Biochemist: The target is methylated-DNA-(protein)-cysteine S-methyltransferase from Myxococcota.

Target sequence: MAEPAGWAQFYRVVKRIPRGRVATYGQVALAAGKPGAARQVGYAMAALRGTRHAVPWQRVLGARPRGRAGISLLDPMGAAVQRALLEAEGVGFDAQGRVELAEFGWRGPRGAAGRATPPPAPAAPSRSRSRTRGSSGRTRTSRRAPR

Starting binder: EDFLDDFTPKELLKIYKKVLKEFDKLMKKIIKNGGEIDEETLAMIGFMIDFFMFVFEEYLKKLQ

Predicted starting complex, target first:
């Protein structure tokens, strides 16, 4: 009869994630007023599988180091579906199957300073392998992942 | 309305092809495992069948 308390809030937040954008479980939990409930967001997304619904569950991913997000591999069929949906939305995955949040991350309901007319995002720029990039392309070189 | 409404027919066919490839891998694993299916694997098969039906229904709807 009733869904677990708070799941309706998660679904309402997720419905606001635009096509081509992603959010982490923690981001959805925070936007729903339940910081720390990332695991419950995961359960709420999983409960939608195999049902007909309007929630774009595919747009919710797990946080990964270095500002990335990734699809849970605990359910390989669900992961395959999720990736296929996101790729059709134009979301790019790197060689490790992760999504760059700086490029594809949703800023949340109020993260974009209220402007609602984003310019059409260009397709990911062609990486026309620039032979002349010899000048430093990176500045901070102290990025050492602890574990 | 459903979560597939955002996709064009062309996008739906592309999604179908990618997902079918993964479903084929699951079937091959079952064959390699002697045809035995546990409860978890049965649930995955059901999910995939439902997903394919959702895609086809939406595809046909958008062709009208």
């Amino acid at each position: 009869m009733a869904e677990p308390a708070g799941w309706a809030q998660f679904y309402r937040v997720v419905k606001r994630i635009p096509r081509g954008r992603v959010a982490t479980y923690g981001q959805v939990a925070l936007a729903a007023g339940k910081p720390g409930a990332a695991r419950q967001v995961g359960y709420a997304m999983a409960a939608l599988r195999g049902t007909r619904h309007a929630v774009p569950w595919q747009r919710v991913l797990g946080a990964r180091p270095r500002g990335r997000a990734g699809i849970s591999l605990l359910d390989p069929m669900g992961a395959a579906v999720q990736r296929a949906l996101l790729e059709a939305e134009g979301v790019g995955f790197d060689a490790q199957g992760r999504v760059e949040l700086a490029e594809f991350g949703w800023r949340g309901p109020r993260g974009a300073a209220g402007r609602a007319t984003p310019p059409p995002a260009p397709a990911a720029p062609s990486r026309s392998r620039s032979r002349t990039r010899g000048s430093s392309g990176r500045t901070r070189t102290s990025r050492r992942a602890p574990r | 309305e459903d979560f597939l409404d955002d996709f064009t027919p062309k996008e739906l066919l592309k999604i179908y092809k990618k997902v079918l490839k993964e479903f084929d891998k699951l079937m091959k694993k079952i064959i390699k495992n002697g045809g035995e299916i546990d409860e978890e694997t049965l649930a995955m098969i059901g999910f995939m069948i439902d997903f394919f039906m959702f895609v086809f229904e939406e595809y046909l709807k958008k062709l009208q």

Structural biologist: All structures here are computed, and every statement about binding rests on a prediction for the interface, not a measurement.

Biochemist: What does binder Asp2 to Ser do? The aspartate lies in a loop, forming a salt bridge with target Arg52.

Structural biologist: It is expected to enhance affinity, so this variant becomes the template. Serine only grazes target His53 and Ala54, while binder Phe47 gains target Gly50 and binder Phe54 loses Gly50 and Thr51. These contacts don't explain the improvement.

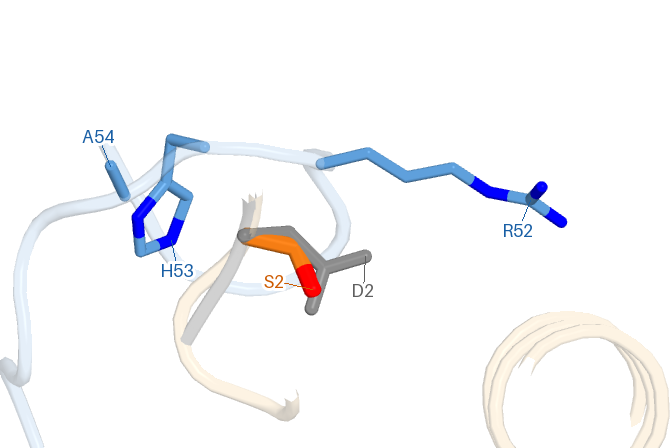
Asp2 to Ser near Arg52, His53 and Ala54, with the old side chain gray, the new one orange and target residues blue. Only one of the repeated predictions is pictured each time, with dashes for its possible hydrogen bonds; the discussion ignores those that don't recur across predictions.

Biochemist: And Phe3 to Tyr? That loop residue rests against target His53, Trp57 and Leu85, with a backbone hydrogen bond to His53.

Structural biologist: Affinity is expected to rise, and Tyr3 joins the template. The same contacts persist, so the site seems to suit an aromatic ring, though the hydroxyl's benefit is unexplained.

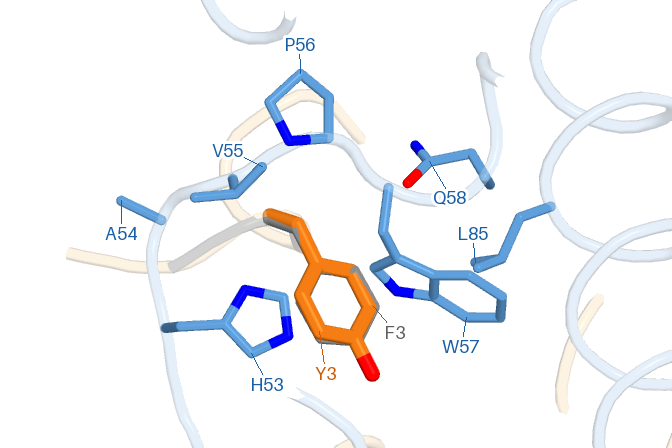
Phe3 to Tyr beside target His53, Trp57 and Leu85.

Biochemist: Loop residue Asp6 pairs with target Arg59 and hydrogen-bonds to Arg19's backbone. What about Glu?

Structural biologist: Predicted affinity holds steady, and the template stays. Glutamate keeps both interactions, suggesting that either acid can reach.

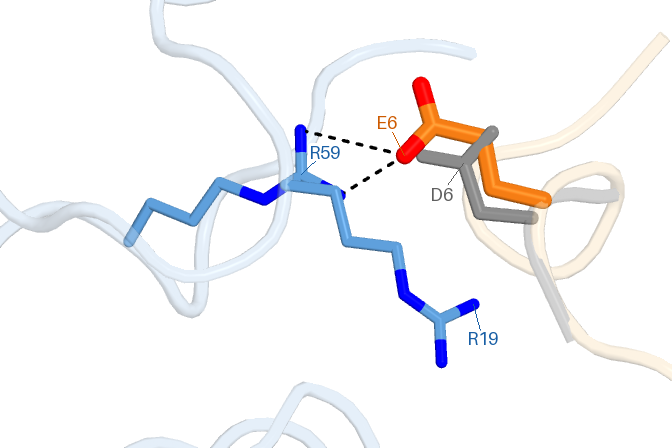
Asp6 to Glu with target Arg19 and Arg59.

Biochemist: Lys14, in the first helix, has no lasting target contact. Suppose it becomes Glu?

Structural biologist: No real change is expected. Glutamate finds no partner either, which probably makes the charge reversal harmless.

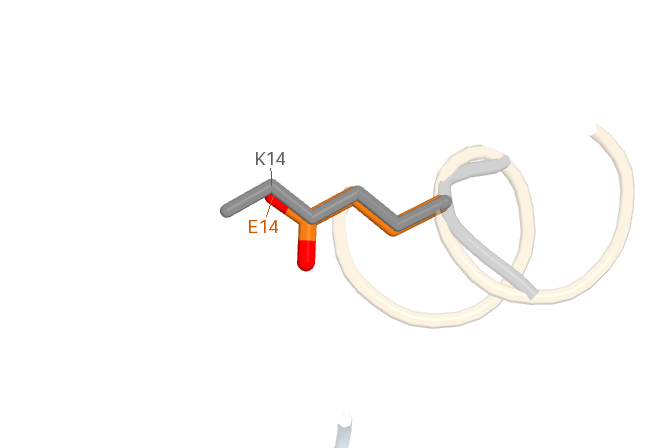
Lys14 to Glu, with no target residue close enough to draw.

Biochemist: Take Tyr3 to Gly, Phe47 to Leu and Phe54 to Gln together. Tyr3 lies against target His53, Trp57 and Leu85. In the second helix, Phe47 meets target Arg49, Met77, Gly78 and Val81, and Phe54 meets Arg52.

Structural biologist: This variant is expected to reduce affinity. Gly3 retains just the backbone bond, Leu47 reaches only Arg49, and Gln54 stays against Arg52. Lost aromatic packing is the likely cost, though no mutation is isolated.

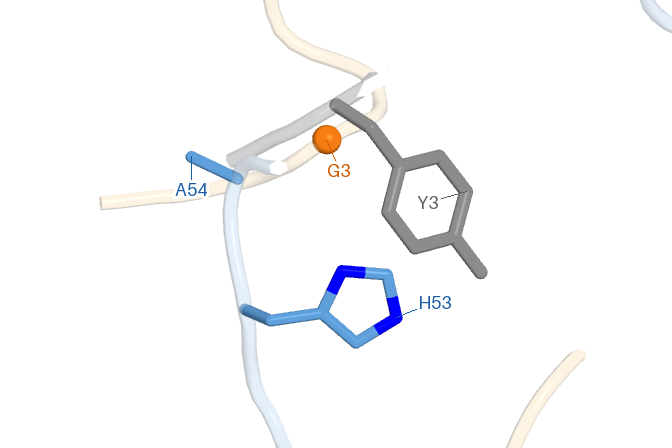
Tyr3 to Gly near target His53 and Ala54, with the old binder laid onto the new pose.

Biochemist: How about Phe7 to Tyr, Leu26 to Phe and Glu57 to Leu? Loop residue Phe7 covers target Leu85, Ala88 and Glu89. Leu26, in the first helix, touches target Met77, and Glu57, in the second, pairs with Arg52.

Structural biologist: Expected affinity is about level, so none is kept. Tyr7 adds hydrogen bonds to target Gln58 and Glu89, and Phe26 still meets Met77. But Arg52 loses its salt bridges to binder residues 57 and 50, so gains and losses may cancel.

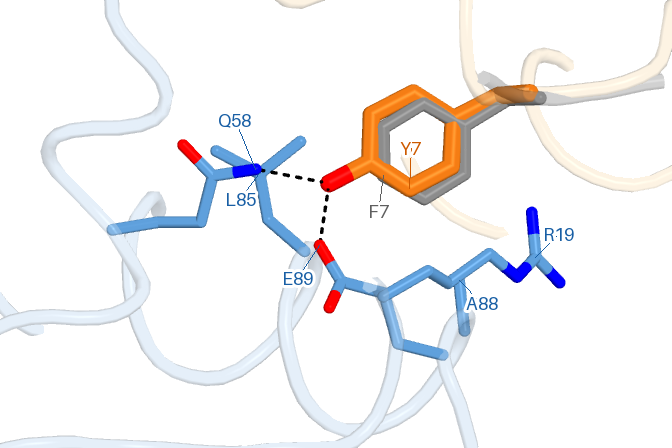
Phe7 to Tyr among target Gln58, Leu85, Ala88 and Glu89.

Biochemist: What if Phe7, on that same patch, becomes His?

Structural biologist: That is expected to reduce affinity. Histidine hydrogen-bonds to target Glu89 and still touches Leu85, but lets go of Ala88. A smaller, more polar ring probably covers this largely nonpolar surface less well.

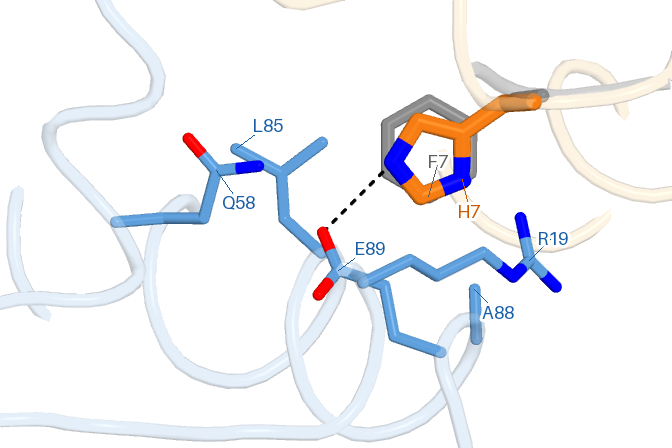
Phe7 to His near target Leu85, Ala88 and Glu89.

Biochemist: Consider Tyr3 to Asn, Ile15 to Leu and Phe23 to Asn. Tyr3 occupies the target's His53 and Trp57 site. In the first helix, Ile15 contacts target Ala84, Leu85 and Ala88, while Phe23 brushes Met77.

Structural biologist: A large drop in affinity is expected. The binder has no reliable modelled placement, so there are no new contacts to read. Replacing aromatic rings with small polar groups could weaken both the interface and the fold.

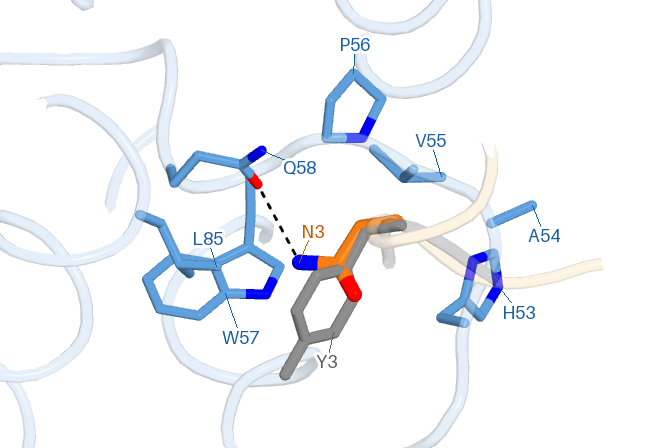
Tyr3 to Asn with target His53, Trp57 and Leu85.

Biochemist: And Asp6 to Asn, Phe7 to Leu and Leu26 to Ala? Their target partners include Arg59, the Leu85 patch and Met77, respectively.

Structural biologist: Together they are expected to reduce affinity sharply. Asn6 keeps the bond to Arg19 but loses the Arg59 salt bridge, Leu7 and Ala26 only skim the target, and binder Asp50 parts from Arg52. Lost charge pairing and thinner packing may both contribute.

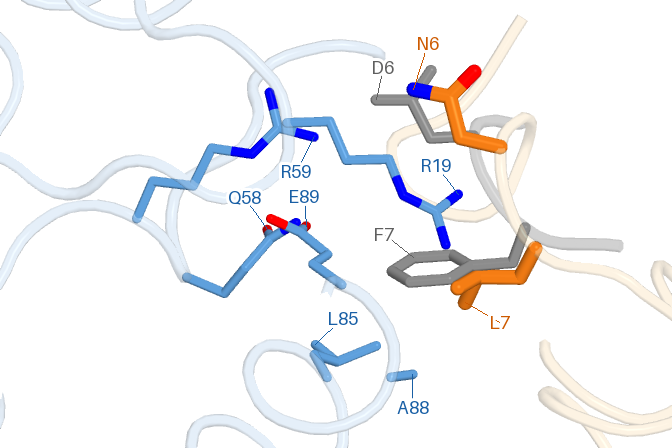
Phe7 to Leu and Asp6 to Asn near target Arg19, Arg59 and Leu85.

Biochemist: Val19, in the binder's first helix, sits against target Val81. What happens with Ile?

Structural biologist: Weaker binding is predicted. Isoleucine also reaches target Ala80 and Ala84, but binder Leu26 loses Met77. The extra bulk may nudge the helix away, so more local contact needn't help.

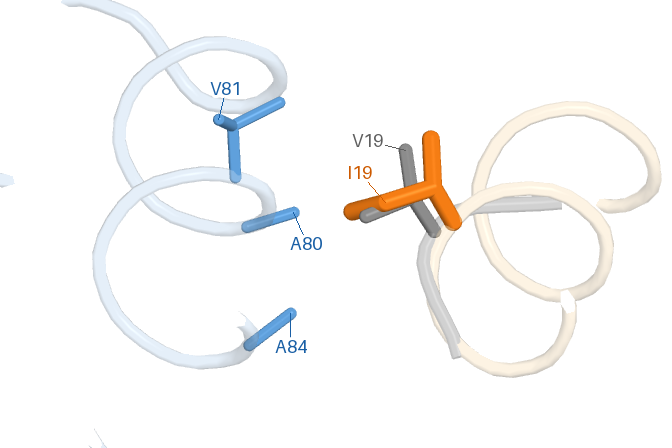
Val19 to Ile against target Ala80, Val81 and Ala84.

Biochemist: What about combining Phe7 to Tyr, Lys14 to Glu and Leu26 to Phe? Phe7 covers the target's Leu85 patch, Lys14 is free, and Leu26 meets target Met77.

Structural biologist: The combination is expected to enhance affinity and becomes the template. Tyr7 hydrogen-bonds to target Gln58 and Glu89, and Glu14 stays free. Binder Phe23 joins Phe26 on Met77, while binder Met44 leaves it. Unlike the earlier Tyr7 variant, this one preserves the Arg52 salt bridges, which may let the gains show, but no single mutation can take the credit.

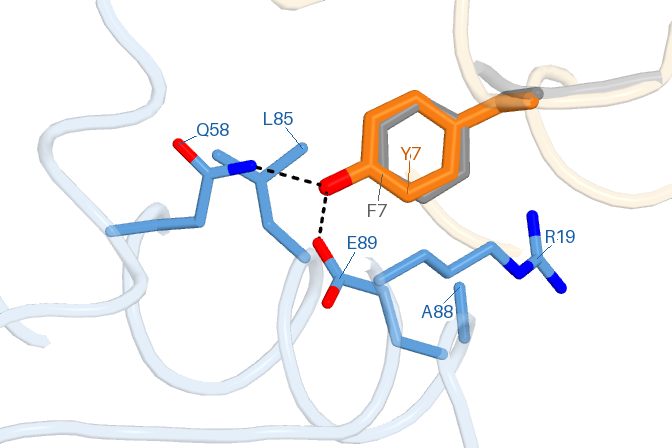
Phe7 to Tyr with target Gln58, Leu85, Ala88 and Glu89.

Biochemist: Now Ile15 to Met, Lys18 to Asp and Met53 to Asp? Ile15 spans target Ala84, Leu85 and Ala88. Nearby Lys18 touches Ala84 and pairs with target Glu87, while Met53, in the second helix, grazes Arg52.

Structural biologist: Affinity is expected to fall. Met15 keeps only Leu85, Asp18 puts negative charge beside Glu87, and Asp53 still hardly meets Arg52. Repulsion and poorer packing are plausible causes.

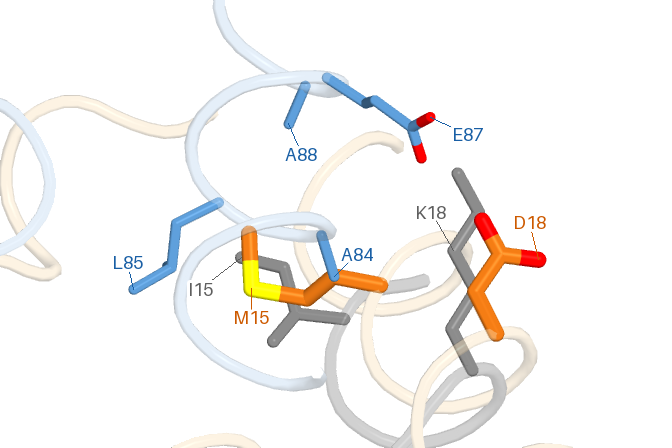
Ile15 to Met and Lys18 to Asp facing target Ala84, Leu85, Glu87 and Ala88.

Biochemist: Met44, in the second helix, now lies against target Asp75 and Pro76. What does Gln do there?

Structural biologist: It leaves predicted affinity essentially unchanged. Glutamine makes the same contacts, so a polar side chain of similar length seems sufficient.

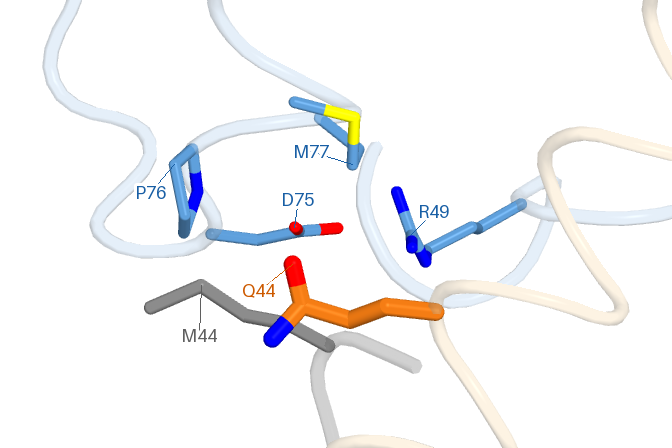
Met44 to Gln beside target Asp75 and Pro76.

Biochemist: And Asp6 to Glu with Glu36 to Lys and Glu40 to Ser? Asp6 holds target Arg19 and Arg59. Glu36, in a loop, and Glu40, in the second helix, have no steady partners.

Structural biologist: Much the same affinity is expected. Glu6 preserves both interactions, though it comes near the like charge of target Glu89. The other two remain off the interface, where they probably matter little.

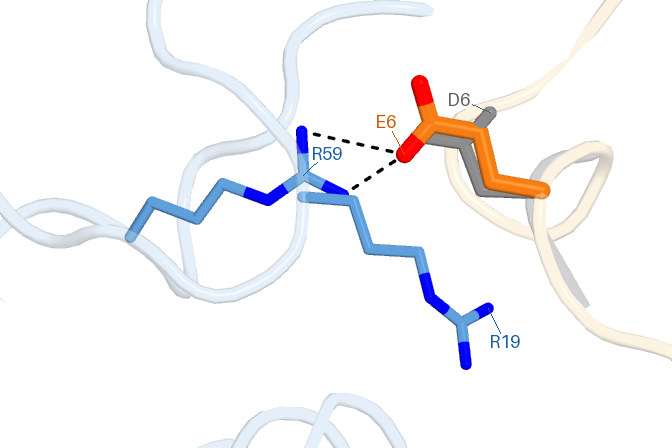
Asp6 to Glu near target Arg19 and Arg59.

Biochemist: How do Tyr7 to Phe, Glu11 to Ile and Phe47 to Gln fare? Tyr7 bonds to target Gln58 and Glu89, first-helix Glu11 pairs with target Arg19, and Phe47 contacts Arg49, Gly78 and Val81.

Structural biologist: They are expected to reduce affinity. Phe7 keeps its packing without the hydrogen bonds, Ile11 gives up the salt bridge and merely brushes Ala88, and Gln47 retains only Arg49. Any of these losses could be responsible.

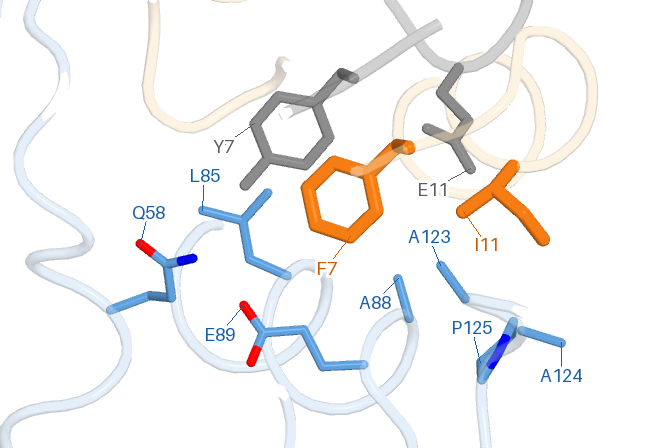
Tyr7 to Phe and Glu11 to Ile near target Gln58, Ala88 and Glu89.

Biochemist: What about Ala43 to Gly, a second-helix position with no stable target contact?

Structural biologist: The prediction scarcely moves. Glycine makes no contact either, and although it tends to loosen helices, no penalty shows here.

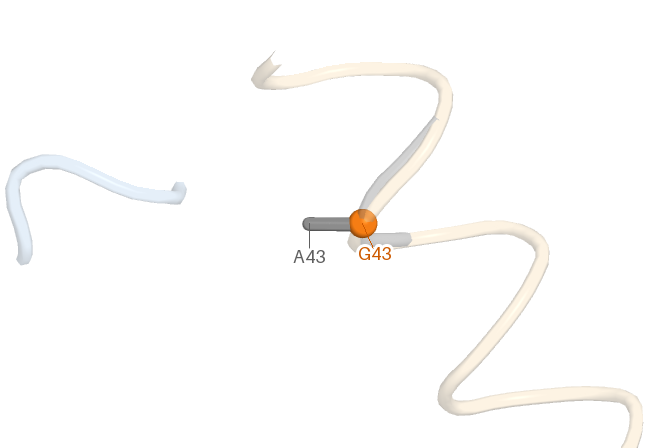
Ala43 to Gly, with the old binder laid onto the new pose and no target residue close enough to draw.

Biochemist: And Met27 to Leu, in the first helix, also clear of the target?

Structural biologist: Affinity is expected to stay put. One nonpolar, helix-friendly residue replaces another away from the interface, presumably disturbing little.

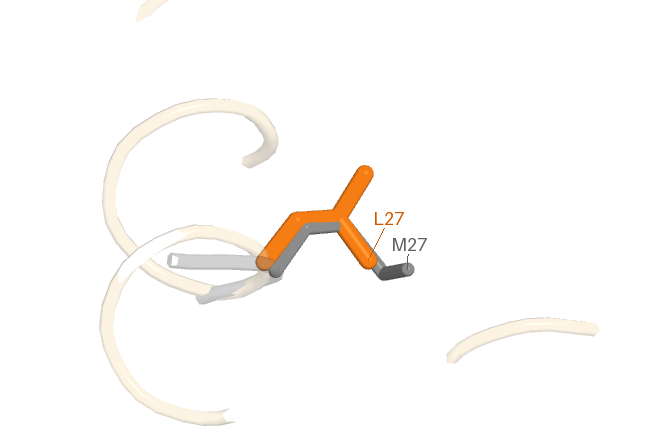
Met27 to Leu, with no target residue near enough to draw.

Biochemist: Take Leu4 to Phe, Phe26 to Ile and Phe54 to Met. Loop residue Leu4 skims target Leu85, Phe26 rests on Met77, and Phe54 on Arg52.

Structural biologist: This variant is expected to reduce affinity greatly. Phe4 remains marginal, Ile26 adds target Pro76, and Met54 adds Gly50 and Thr51. Binder Tyr3 even gains a hydrogen bond to Trp57. Losing the rings at 26 and 54, or binder Asp50's salt bridge to Arg52, may matter, but the contacts don't explain so large a drop.

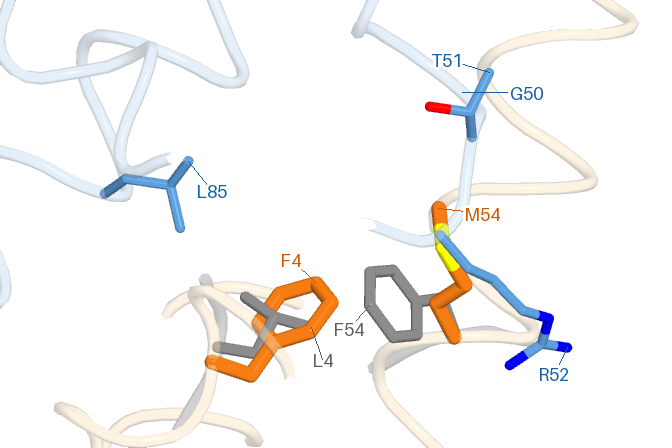
Phe54 to Met and Leu4 to Phe with target Gly50, Thr51, Arg52 and Leu85.

Biochemist: What if Glu11, the partner of target Arg19, becomes Trp?

Structural biologist: A steep loss of affinity is predicted, and no dependable pose emerges. Tryptophan cannot form the salt bridge, and its bulk may crowd the interface.

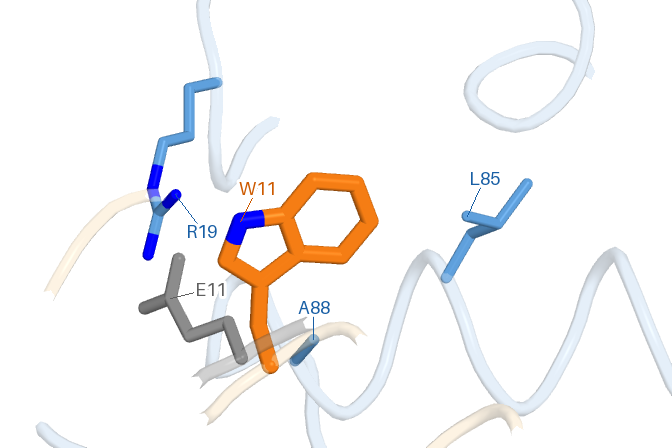
Glu11 to Trp near target Arg19, Leu85 and Ala88, with the variant laid onto the earlier design's pose.

Biochemist: Which design comes out best overall?

Structural biologist: The template carrying Asp2 to Ser, Phe3 to Tyr, Phe7 to Tyr, Lys14 to Glu and Leu26 to Phe. Its modelled interface is confident, and it is expected to bind far more strongly than the starting binder.

Final sequence: ESYLDDYTPKELLEIYKKVLKEFDKFMKKIIKNGGEIDEETLAMIGFMIDFFMFVFEEYLKKLQ

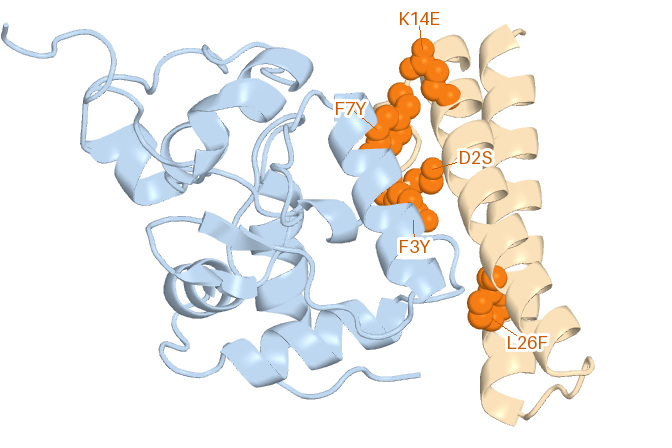
The final complex, with the target pale blue, the binder pale orange and side chains that differ from the start as orange spheres.

Biochemist: So what does this target want from a binder?

Structural biologist: The predictions favor aromatic packing flanked by matched charges. Binder Tyr3 lies against target His53, Trp57 and Leu85, and Tyr7 covers Leu85 and Ala88 while bonding to Gln58 and Glu89. Binder Ile15, Val19, Phe23, Phe26, Phe47, Met48 and Phe51 line the target helix from Met77 to Ala88, and Phe54 rests on Arg52.

Around these, the predictions favor binder acids at 6 for target Arg59, at 11 for Arg19, and at 50 and 57 for Arg52, plus lysine at 18 for Glu87. Binder positions 14, 27, 36, 40, 43 and 44 tolerate the changes tried. Avoid histidine at 7, isoleucine at 19 and tryptophan at 11. Shrinking the interface aromatics or facing target Glu87 with an acid also looks unfavorable, though that evidence comes from combined mutations.